# Fitting an antibody to a bacterial cytochrome c domain

A lone aspartate carried the only charged side chain in this binding site. It sat on a glycine-rich loop of the target, a bacterial cytochrome c domain-containing protein, near a largely nonpolar helical surface. The binder was an antibody Fv, made of heavy-chain and light-chain variable domains. All structures and outcomes here were computed, and none was confirmed by experiment.

Target sequence: MKKVFSFIAIATVLGFSGFCTQAKADTNGKALYQAKCAACHGTNATGGVGPDIVGKSGEAVAKAIDKVPMMKSLKSSIGKADANEIGKYLQSLKK

Starting binder: VH: EVQLQQSGAELVKPGASVKLSCTASGFTFTDKVFHWVKQRPEQGLEWIGRIRLKRGLIKYDPKFQGKATITADTSSNSAYLQLSSLTSEDTAVYYCSRPNSPYTPEYWGQGTLVTVSA VL: DIQMTQSPSSLSASLGGKVTITCKASQDLYFSVAWYQHKPGKGPRLLIHYNDKLAPGIPSRFSGSGSGRDYSFSISNLEPEDIATYYCLQQSDVDTFGGGTKLEIK

Modelled complex:
């Protein structure tokens, strides 16, 4: 009579990340802002390396991406619809 | 013409405080930011901090927390650097600088020599 | 805080030659590196910004490159007026200069 118990390596420690539901291709402006803009403009859009942009419209965002040298690399990853969603978020930060 | 005019040289005693000024003119870039930089021959350039005038938001290098106080006066387009509890390590040239469009400090004042001597 | 390790601290080169100066960041940079020339009695002069773009009025014999943590700056066709100390600057929440490189020309 032989009982063999294989020990199981548990790697669950690495599984606590990445559980977010996938946003649509046109995710809300807050998520786009935090992913693409916050490193330079600050978490609250009040400025960092880059200027304070609280209250900027989607039109202003799109124009800045087109004209500002440091932001031109975003043009390929931020379309007009994305810029509009970011603008809605930035305008929501005004009270 | 773009200019950053700094206040004149200072000779001060240890333990005192000093307040340096920087006034900007001729800038067209609407994001008004002033940077302060310390220059000692042995230590090179050290960034002290910046102030963005729109909300008065200030960021310091942690090494200068408690030593430096940055303020500004939007109406005169000026920034100020106050240094407190002066020691010989504060003897340096202090520069103000501003970006113009590329966000990187591009225009520099002439520098202000601060000499701390007993 | 992000540390910028600049190498070498000094160097000497011949007129018409080429030199390369490096800066290594203690972590990946999400913004860019700038390069400055500093001469005694004058404010720093911006040479390169956005890692590899010439500042206005700067001759093309100055160049920059790099990404992540590793950044380089070169001067080709060295001229006597290039005698100076050179600094990298990283910009983030807290900006940081490299330690500087003193260039002499023989």
């Amino acid at each position: 009579m032989k009982k063999v118990f294989s020990f199981i390596a548990i790697a669950t420690v690495l599984g606590f990340s990445g559980f977010c539901t996938q946003a649509k291709a046109d995710t809300n402006g807050k998520a786009l802002y935090q992913a693409k803009c916050a490193a330079c403009h600050g978490t609250n859009a009040t400025g960092g390396v880059g200027p304070d942009i609280v209250g900027k419209s989607g039109e202003a965002v799109a124009k800045a991406i087109d004209k500002v040298p440091m932001m031109k690399s975003l043009k390929s990853s931020i379309g007009k619809a994305d810029a509009n969603e970011i603008g809605k978020y930035l305008q929501s930060l005004k009270k | 013409e773009v200019q950053l005019q700094q206040s004149g040289a200072e000779l001060v005693k240890p333990g005192a405080s000093v307040k340096l000024s920087c006034t900007a003119s001729g800038f067209t870039f609407t994001d008004k930011v002033f940077h302060w930089v310390k220059q000692r021959p042995e230590q090179g350039l050290e960034w002290i901090g910046r102030i963005r005038l729109k909300r008065g938001l200030i960021k310091y290098d942690p090494k200068f927390q408690g030593k430096a106080t940055i303020t500004a006066d939007t109406s005169s387009n000026s920034a100020y650097l106050q240094l407190s509890s002066l020691t010989s390590e504060d003897t340096a040239v202090y520069y103000c600088s501003r970006p113009n469009s590329p966000y990187t400090p591009e225009y520099w004042g002439q520098g202000t020599l601060v000499t701390v001597s007993a | 805080d992000i540390q910028m390790t600049q190498s070498p601290s000094s160097l000497s080169a011949s007129l018409g030659g080429k030199v390369t100066i490096t800066c290594k960041a203690s972590q990946d940079l999400y913004f860019s590196v700038a390069w400055y020339q500093h001469k005694p009695g004058k404010g720093p002069r911006l040479l390169i910004h956005y890692n590899d773009k010439l500042a206005p009025g700067i001759p093309s014999r100055f160049s920059g490159s790099g990404s992540g943590r590793d950044y380089s700056f070169s001067i080709s066709n060295l001229e006597p007026e290039d005698i100076a100390t050179y600094y990298c600057l990283q910009q983030s929440d807290v900006d940081t200069f490299g330690g500087g490189t003193k260039l002499e020309i023989k």

Each candidate was compared with its parent, the best design up to that point. Numbering runs sequentially along each chain, and binder residues are labelled heavy-chain or light-chain.

1. The binder with heavy-chain D to Y at position 31 and Y to F at position 103 was predicted to underperform the parent. Heavy-chain D31 had rested on target P51, and heavy-chain Y103 on target G50, P51, V68 and M70. No reliable pose emerged to show whether the added bulk or the missing hydroxyl mattered.

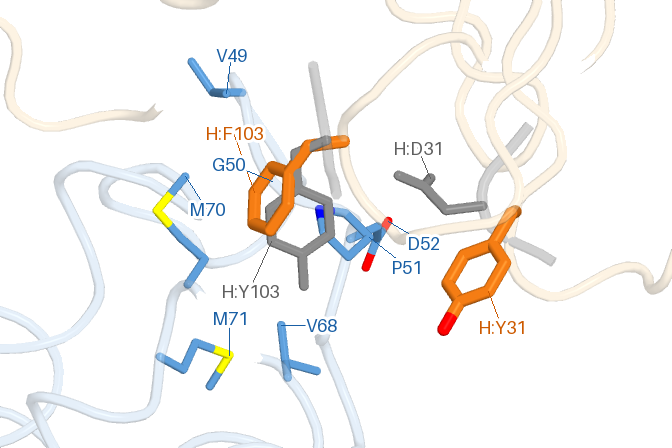
Heavy-chain Y to F at position 103 and D to Y at position 31 near target P51 and M70, with old side chains gray, new ones orange and target residues blue. The close-ups each come from a single predicted structure, whose polar contacts are dashed; the discussion ignores those that don't recur across predictions.

2. With heavy-chain R to Q at position 55 and light-chain Y to H at position 30, the binder was expected to bind far less avidly than the parent. Heavy-chain R55 had formed a salt bridge with target D52, which neutral glutamine cannot do, and light-chain Y30 had covered target A39 and C40. The new contacts were uncertain.

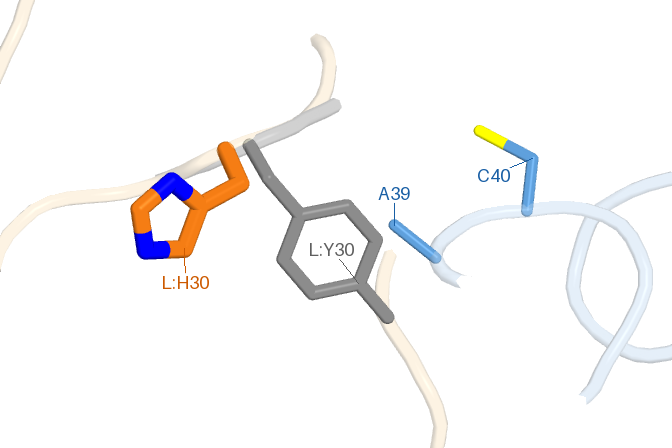
Light-chain Y to H at position 30, overlaid on the parent's pose beside target A39 and C40.

3. This candidate combined heavy-chain R to T at position 52, K to R at position 54 and R to L at position 55 with light-chain S to M at position 92. Its predicted binding was far weaker, with no dependable pose. Heavy-chain R52 had hydrogen-bonded to the backbone of target G48 and G50, while heavy-chain K54 and R55 paired with target D52. The mutations probably dismantled much of that polar network.

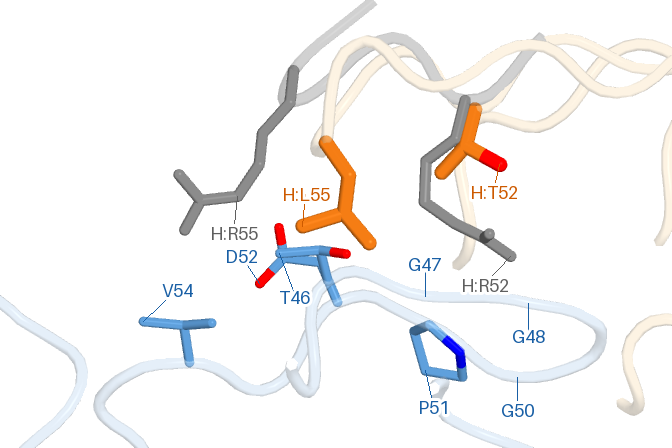
Heavy-chain R to T at position 52 and R to L at position 55, overlaid near target G48, G50 and D52.

4. The binder with heavy-chain R to V at position 50 and R to N at position 52, plus light-chain Y to A at position 50 and Q to M at position 91, was predicted to fall far behind the parent. Both arginines had hydrogen-bonded to target G48. Glycine leaves its backbone accessible, but shorter side chains may not have reached it; the pose was too uncertain to tell.

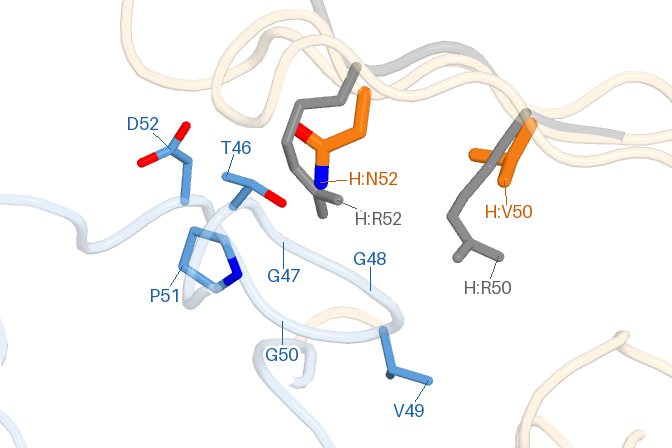
Heavy-chain R to N at position 52 and R to V at position 50, overlaid near target G48 and G50.

5. With heavy-chain D to E at position 31 and S to Y at position 101, the binder was expected to bind less avidly than the parent. The aspartate had touched target P51, while the serine had no steady partner. Both side chains grew, but without a trustworthy pose the contacts offered no explanation.

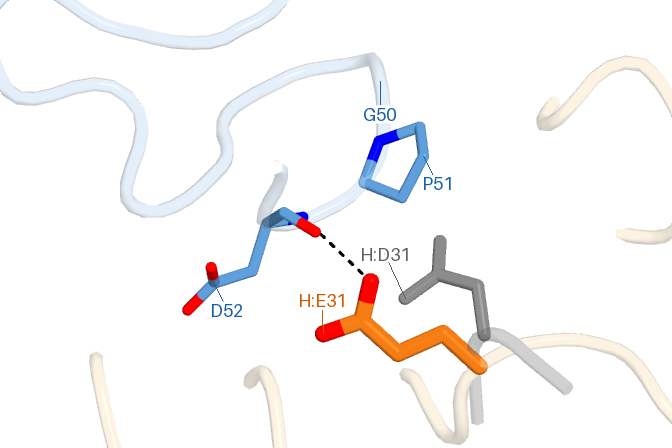
Heavy-chain D to E at position 31 beside target G50, P51 and D52.

6. The candidate with heavy-chain L to V at position 57 and light-chain Y to I at position 30 was likely, by prediction, to bind more avidly than the parent. Valine only grazed target T46, where leucine had packed, and isoleucine kept target A39 but lost C40. Heavy-chain Y103 also left target P51 and V68. These thinner contacts did not explain the gain. Both mutations were carried forward.

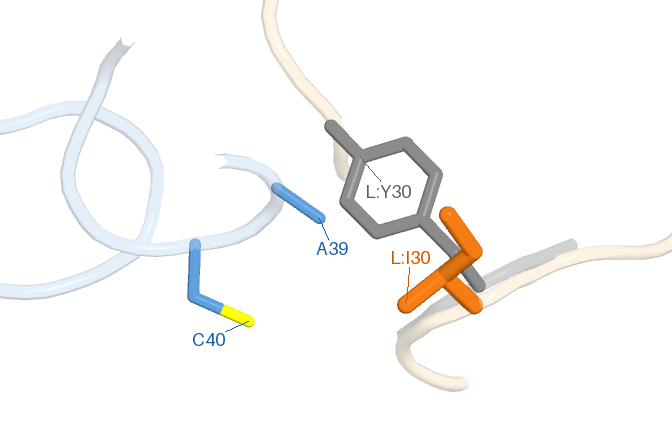
Light-chain Y to I at position 30 beside target A39 and C40.

7. The binder with heavy-chain R to Q at position 55 and Y to M at position 103 was predicted to underperform the new parent badly. It could not be placed reliably. Losing either the arginine's salt bridge to target D52 or the tyrosine's broad ring against target V49, G50 and M70 could have been responsible.

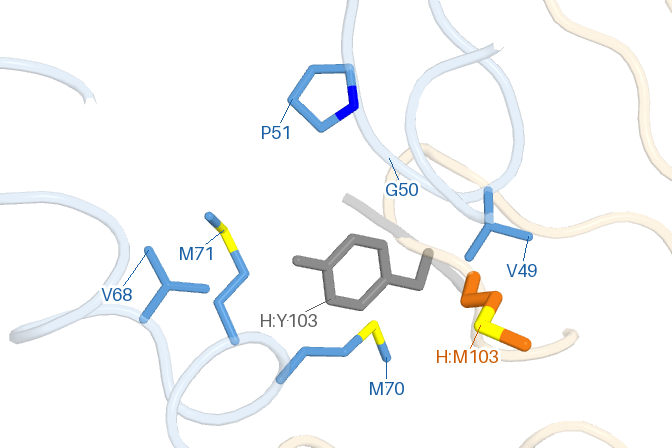
Heavy-chain Y to M at position 103 near target V49, G50 and M70.

8. With heavy-chain R to Y at position 55 and light-chain Y to A at position 50, the binder was expected to bind much less avidly. The arginine had lain against target T46, D52 and V54, and the light-chain tyrosine against target M70. The pose was unresolved, but lost charge and lost nonpolar packing were both plausible costs.

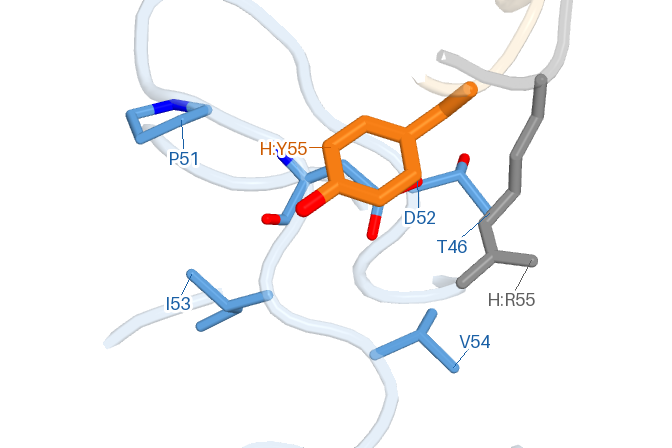
Heavy-chain R to Y at position 55, overlaid near target T46, D52 and V54.

9. The candidate with heavy-chain D to N at position 31 and R to K at position 52 was modelled as binding far less avidly, in no clear orientation. Asparagine removed a charge beside target P51. Lysine kept arginine's charge but lacked its forked guanidinium group, which may have been needed to bridge target G48 and G50.

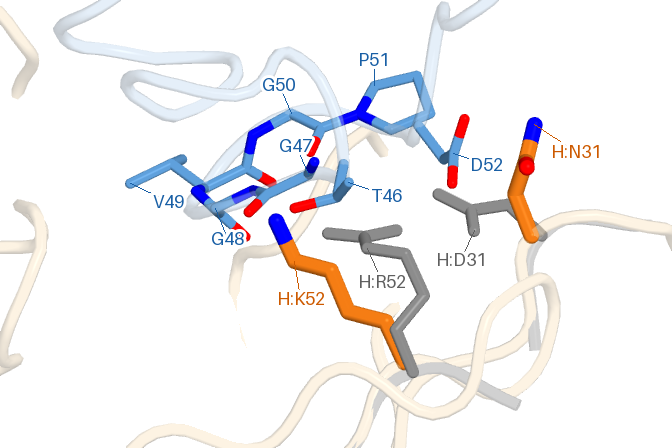
Heavy-chain R to K at position 52 and D to N at position 31, overlaid near target G48, G50 and P51.

10. The binder with heavy-chain D to S at position 31, R to G at position 52, V to A at position 57 and Y to D at position 103 was predicted to trail the parent by a wide margin. Its placement was doubtful. Glycine removed the side chain that had bonded to the target loop, and aspartate probably suited nonpolar target V49 and M70 poorly.

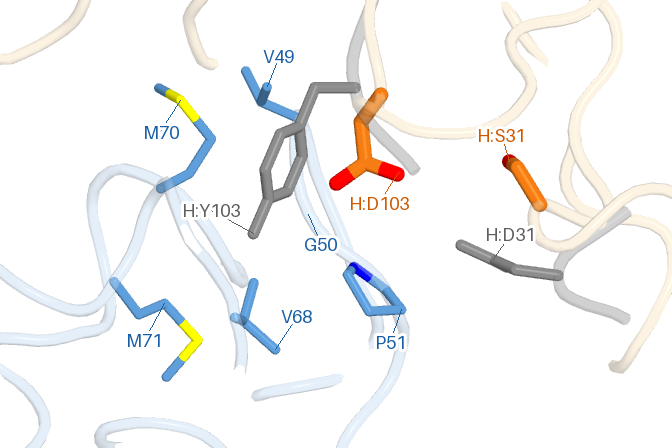
Heavy-chain Y to D at position 103 and D to S at position 31, overlaid near target V49, P51 and M70.

11. With heavy-chain R to Q at position 50, R to F at position 55 and Y to S at position 103, plus light-chain F to Y at position 31, the binder was expected to bind far less avidly. Light-chain F31 had nestled among target C40, V49 and M70, where a hydroxyl might have been unwelcome. With the arginines' partners, target G48 and D52, also affected and no firm pose, the causes were inseparable.

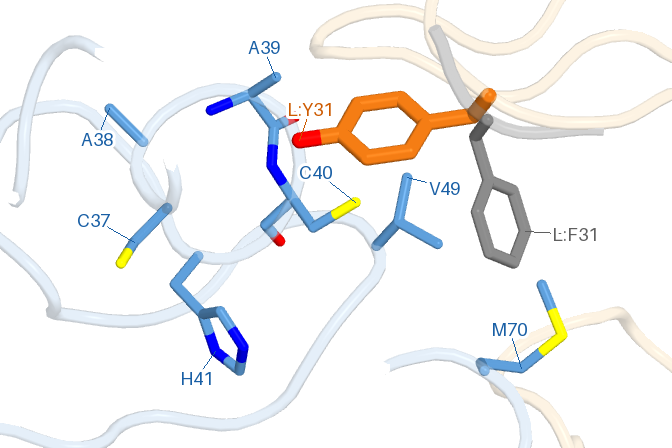
Light-chain F to Y at position 31, overlaid near target C40, V49 and M70.

12. The candidate with heavy-chain R to T at position 52 and light-chain Y to P at position 50 was likely, as modelled, to bind much less avidly. Its contacts were unresolved, but threonine seemed too short to reach target G48 and G50, and proline lacked the aromatic ring that had met target M70.

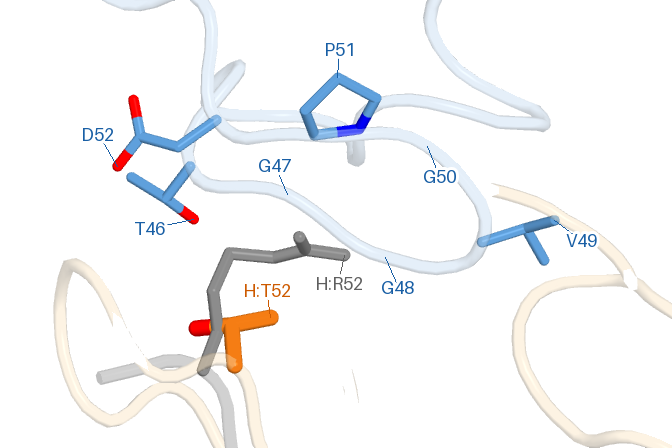
Heavy-chain R to T at position 52 beside target G48, G50 and P51.

13. The binder with heavy-chain D to L at position 31 and P to S at position 102, plus light-chain Y to A at position 50 and S to Q at position 92, was predicted to underperform the parent greatly. Both original heavy-chain residues had leaned on target P51, and the tyrosine on target M70. That packing may have suffered, though no convincing pose showed it.

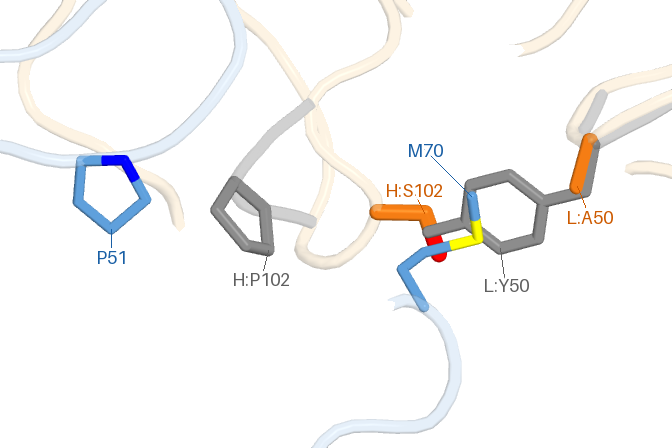
Heavy-chain P to S at position 102 and light-chain Y to A at position 50, overlaid near target P51 and M70.

14. With heavy-chain K to H at position 54 and light-chain S to I at position 92, the binder was expected to bind far less avidly, and its pose was unsettled. The serine had only brushed target V49. The lysine had formed a salt bridge with target D52, which the shorter, mostly neutral histidine probably could not maintain.

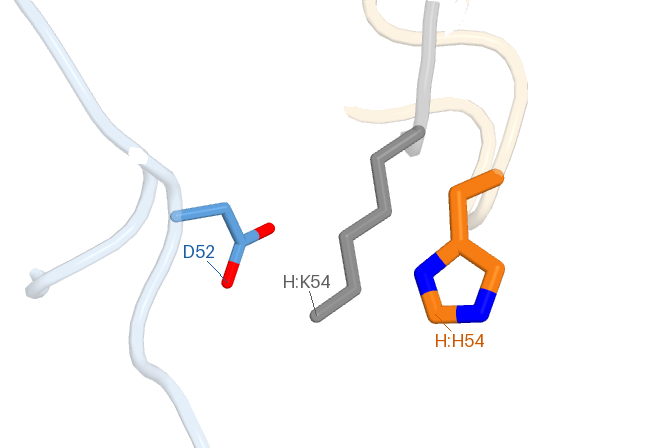
Heavy-chain K to H at position 54 beside target D52.

15. The candidate with heavy-chain P to M at position 102 and light-chain I to P at position 30 was computed to bind more avidly than the parent. Heavy-chain position 102 switched from target P51 to M70, while heavy-chain Y103 regained target P51. Light-chain P30 kept the contact with target A39. A flexible, nonpolar methionine plausibly helped bury its counterpart on the target. Both mutations were kept.

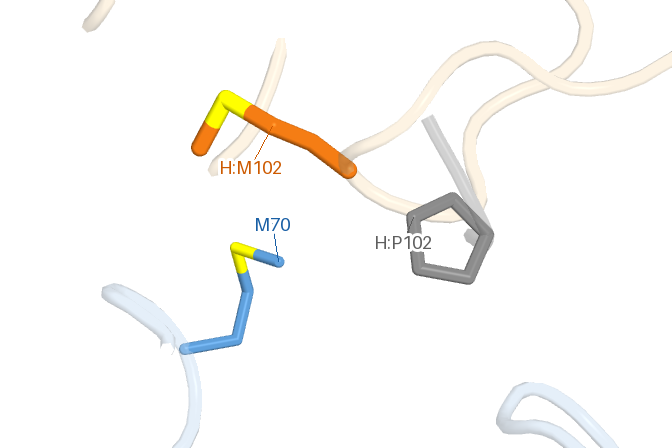
Heavy-chain P to M at position 102 beside target M70, with the old binder laid onto the new pose.

16. The binder with light-chain P to I at position 30 and S to I at position 92 was predicted to fall far short of the new parent. Light-chain I92 reached target A39, but light-chain I30 only skimmed target A39 and C40, and light-chain F31 lost target C40. The branched isoleucines may have competed for room around the small alanine.

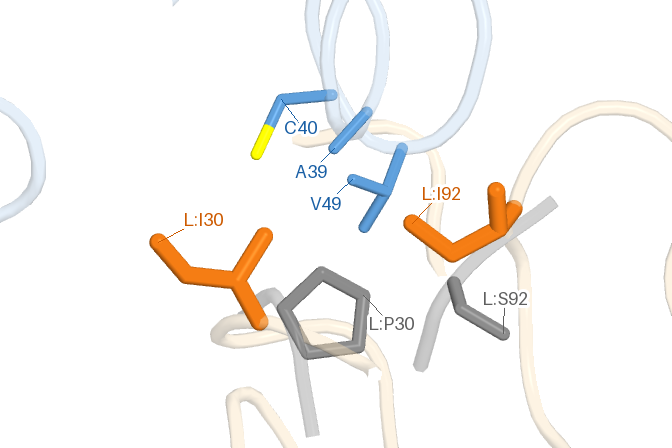
Light-chain P to I at position 30 and S to I at position 92 near target A39, C40 and V49.

17. With heavy-chain G to N at position 56, plus light-chain S to P at position 32, Y to F at position 50 and S to I at position 92, the binder was expected to bind more avidly than the parent. Light-chain P32 newly met target M70, and light-chain F50 covered target P69 as well as M70. Light-chain I92 took over target A39 from light-chain P30, while heavy-chain N56 found no steady partner. Fuller nonpolar packing may have outweighed heavy-chain R52 and Y103 slipping off target G47 and G50, respectively. All four mutations were kept.

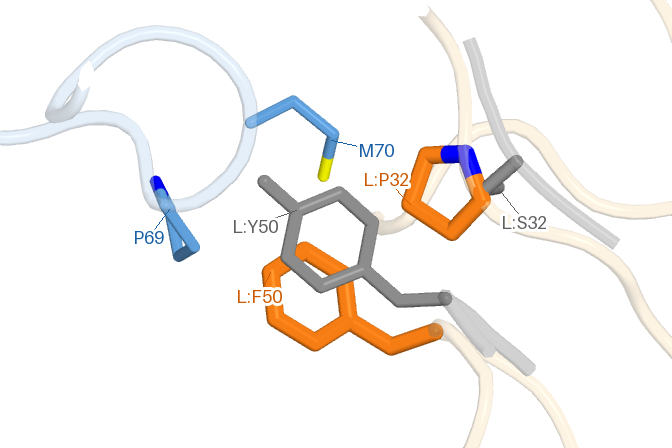
Light-chain Y to F at position 50 and S to P at position 32 beside target P69 and M70.

Candidate 17 was the best overall, with predicted binding far better than the start. It had acquired heavy-chain N56, V57 and M102, and light-chain P30, P32, F50 and I92.

Final binder: VH: EVQLQQSGAELVKPGASVKLSCTASGFTFTDKVFHWVKQRPEQGLEWIGRIRLKRNVIKYDPKFQGKATITADTSSNSAYLQLSSLTSEDTAVYYCSRPNSMYTPEYWGQGTLVTVSA VL: DIQMTQSPSSLSASLGGKVTITCKASQDLPFPVAWYQHKPGKGPRLLIHFNDKLAPGIPSRFSGSGSGRDYSFSISNLEPEDIATYYCLQQIDVDTFGGGTKLEIK

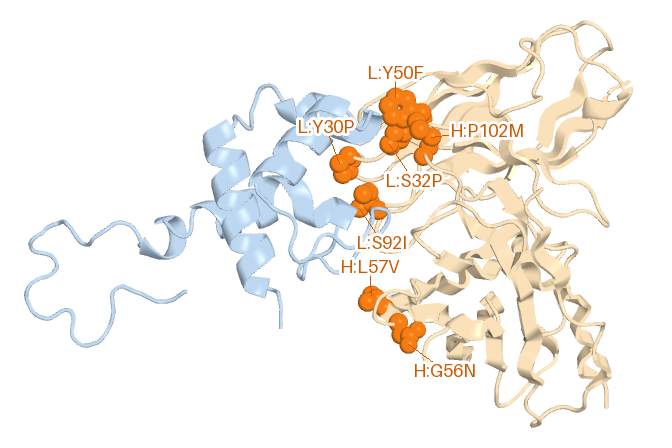
The final complex, with the target pale blue, the binder pale orange and side chains that differ from the start as orange spheres.

For the target's loop, the predictions favored long, positively charged side chains. Heavy-chain R50 and R52 supplied hydrogen bonds to the glycine backbone, and heavy-chain K54 and R55 paired with target D52. Heavy-chain D31 and light-chain Q91 rested on target P51 and V49, respectively.

Around target M70, they favored aromatic and nonpolar packing from heavy-chain M102 and Y103 and light-chain F31, P32 and F50. Light-chain I92 suited target A39 in the final combination, with proline at light-chain position 30, but both candidates pairing it with isoleucine there fared far worse.

The predictions argued against replacing those positive heavy-chain residues, changing heavy-chain D31 or Y103, or removing the aromatic ring at light-chain position 50. Because every candidate carried several mutations, each of these preferences remained an inference.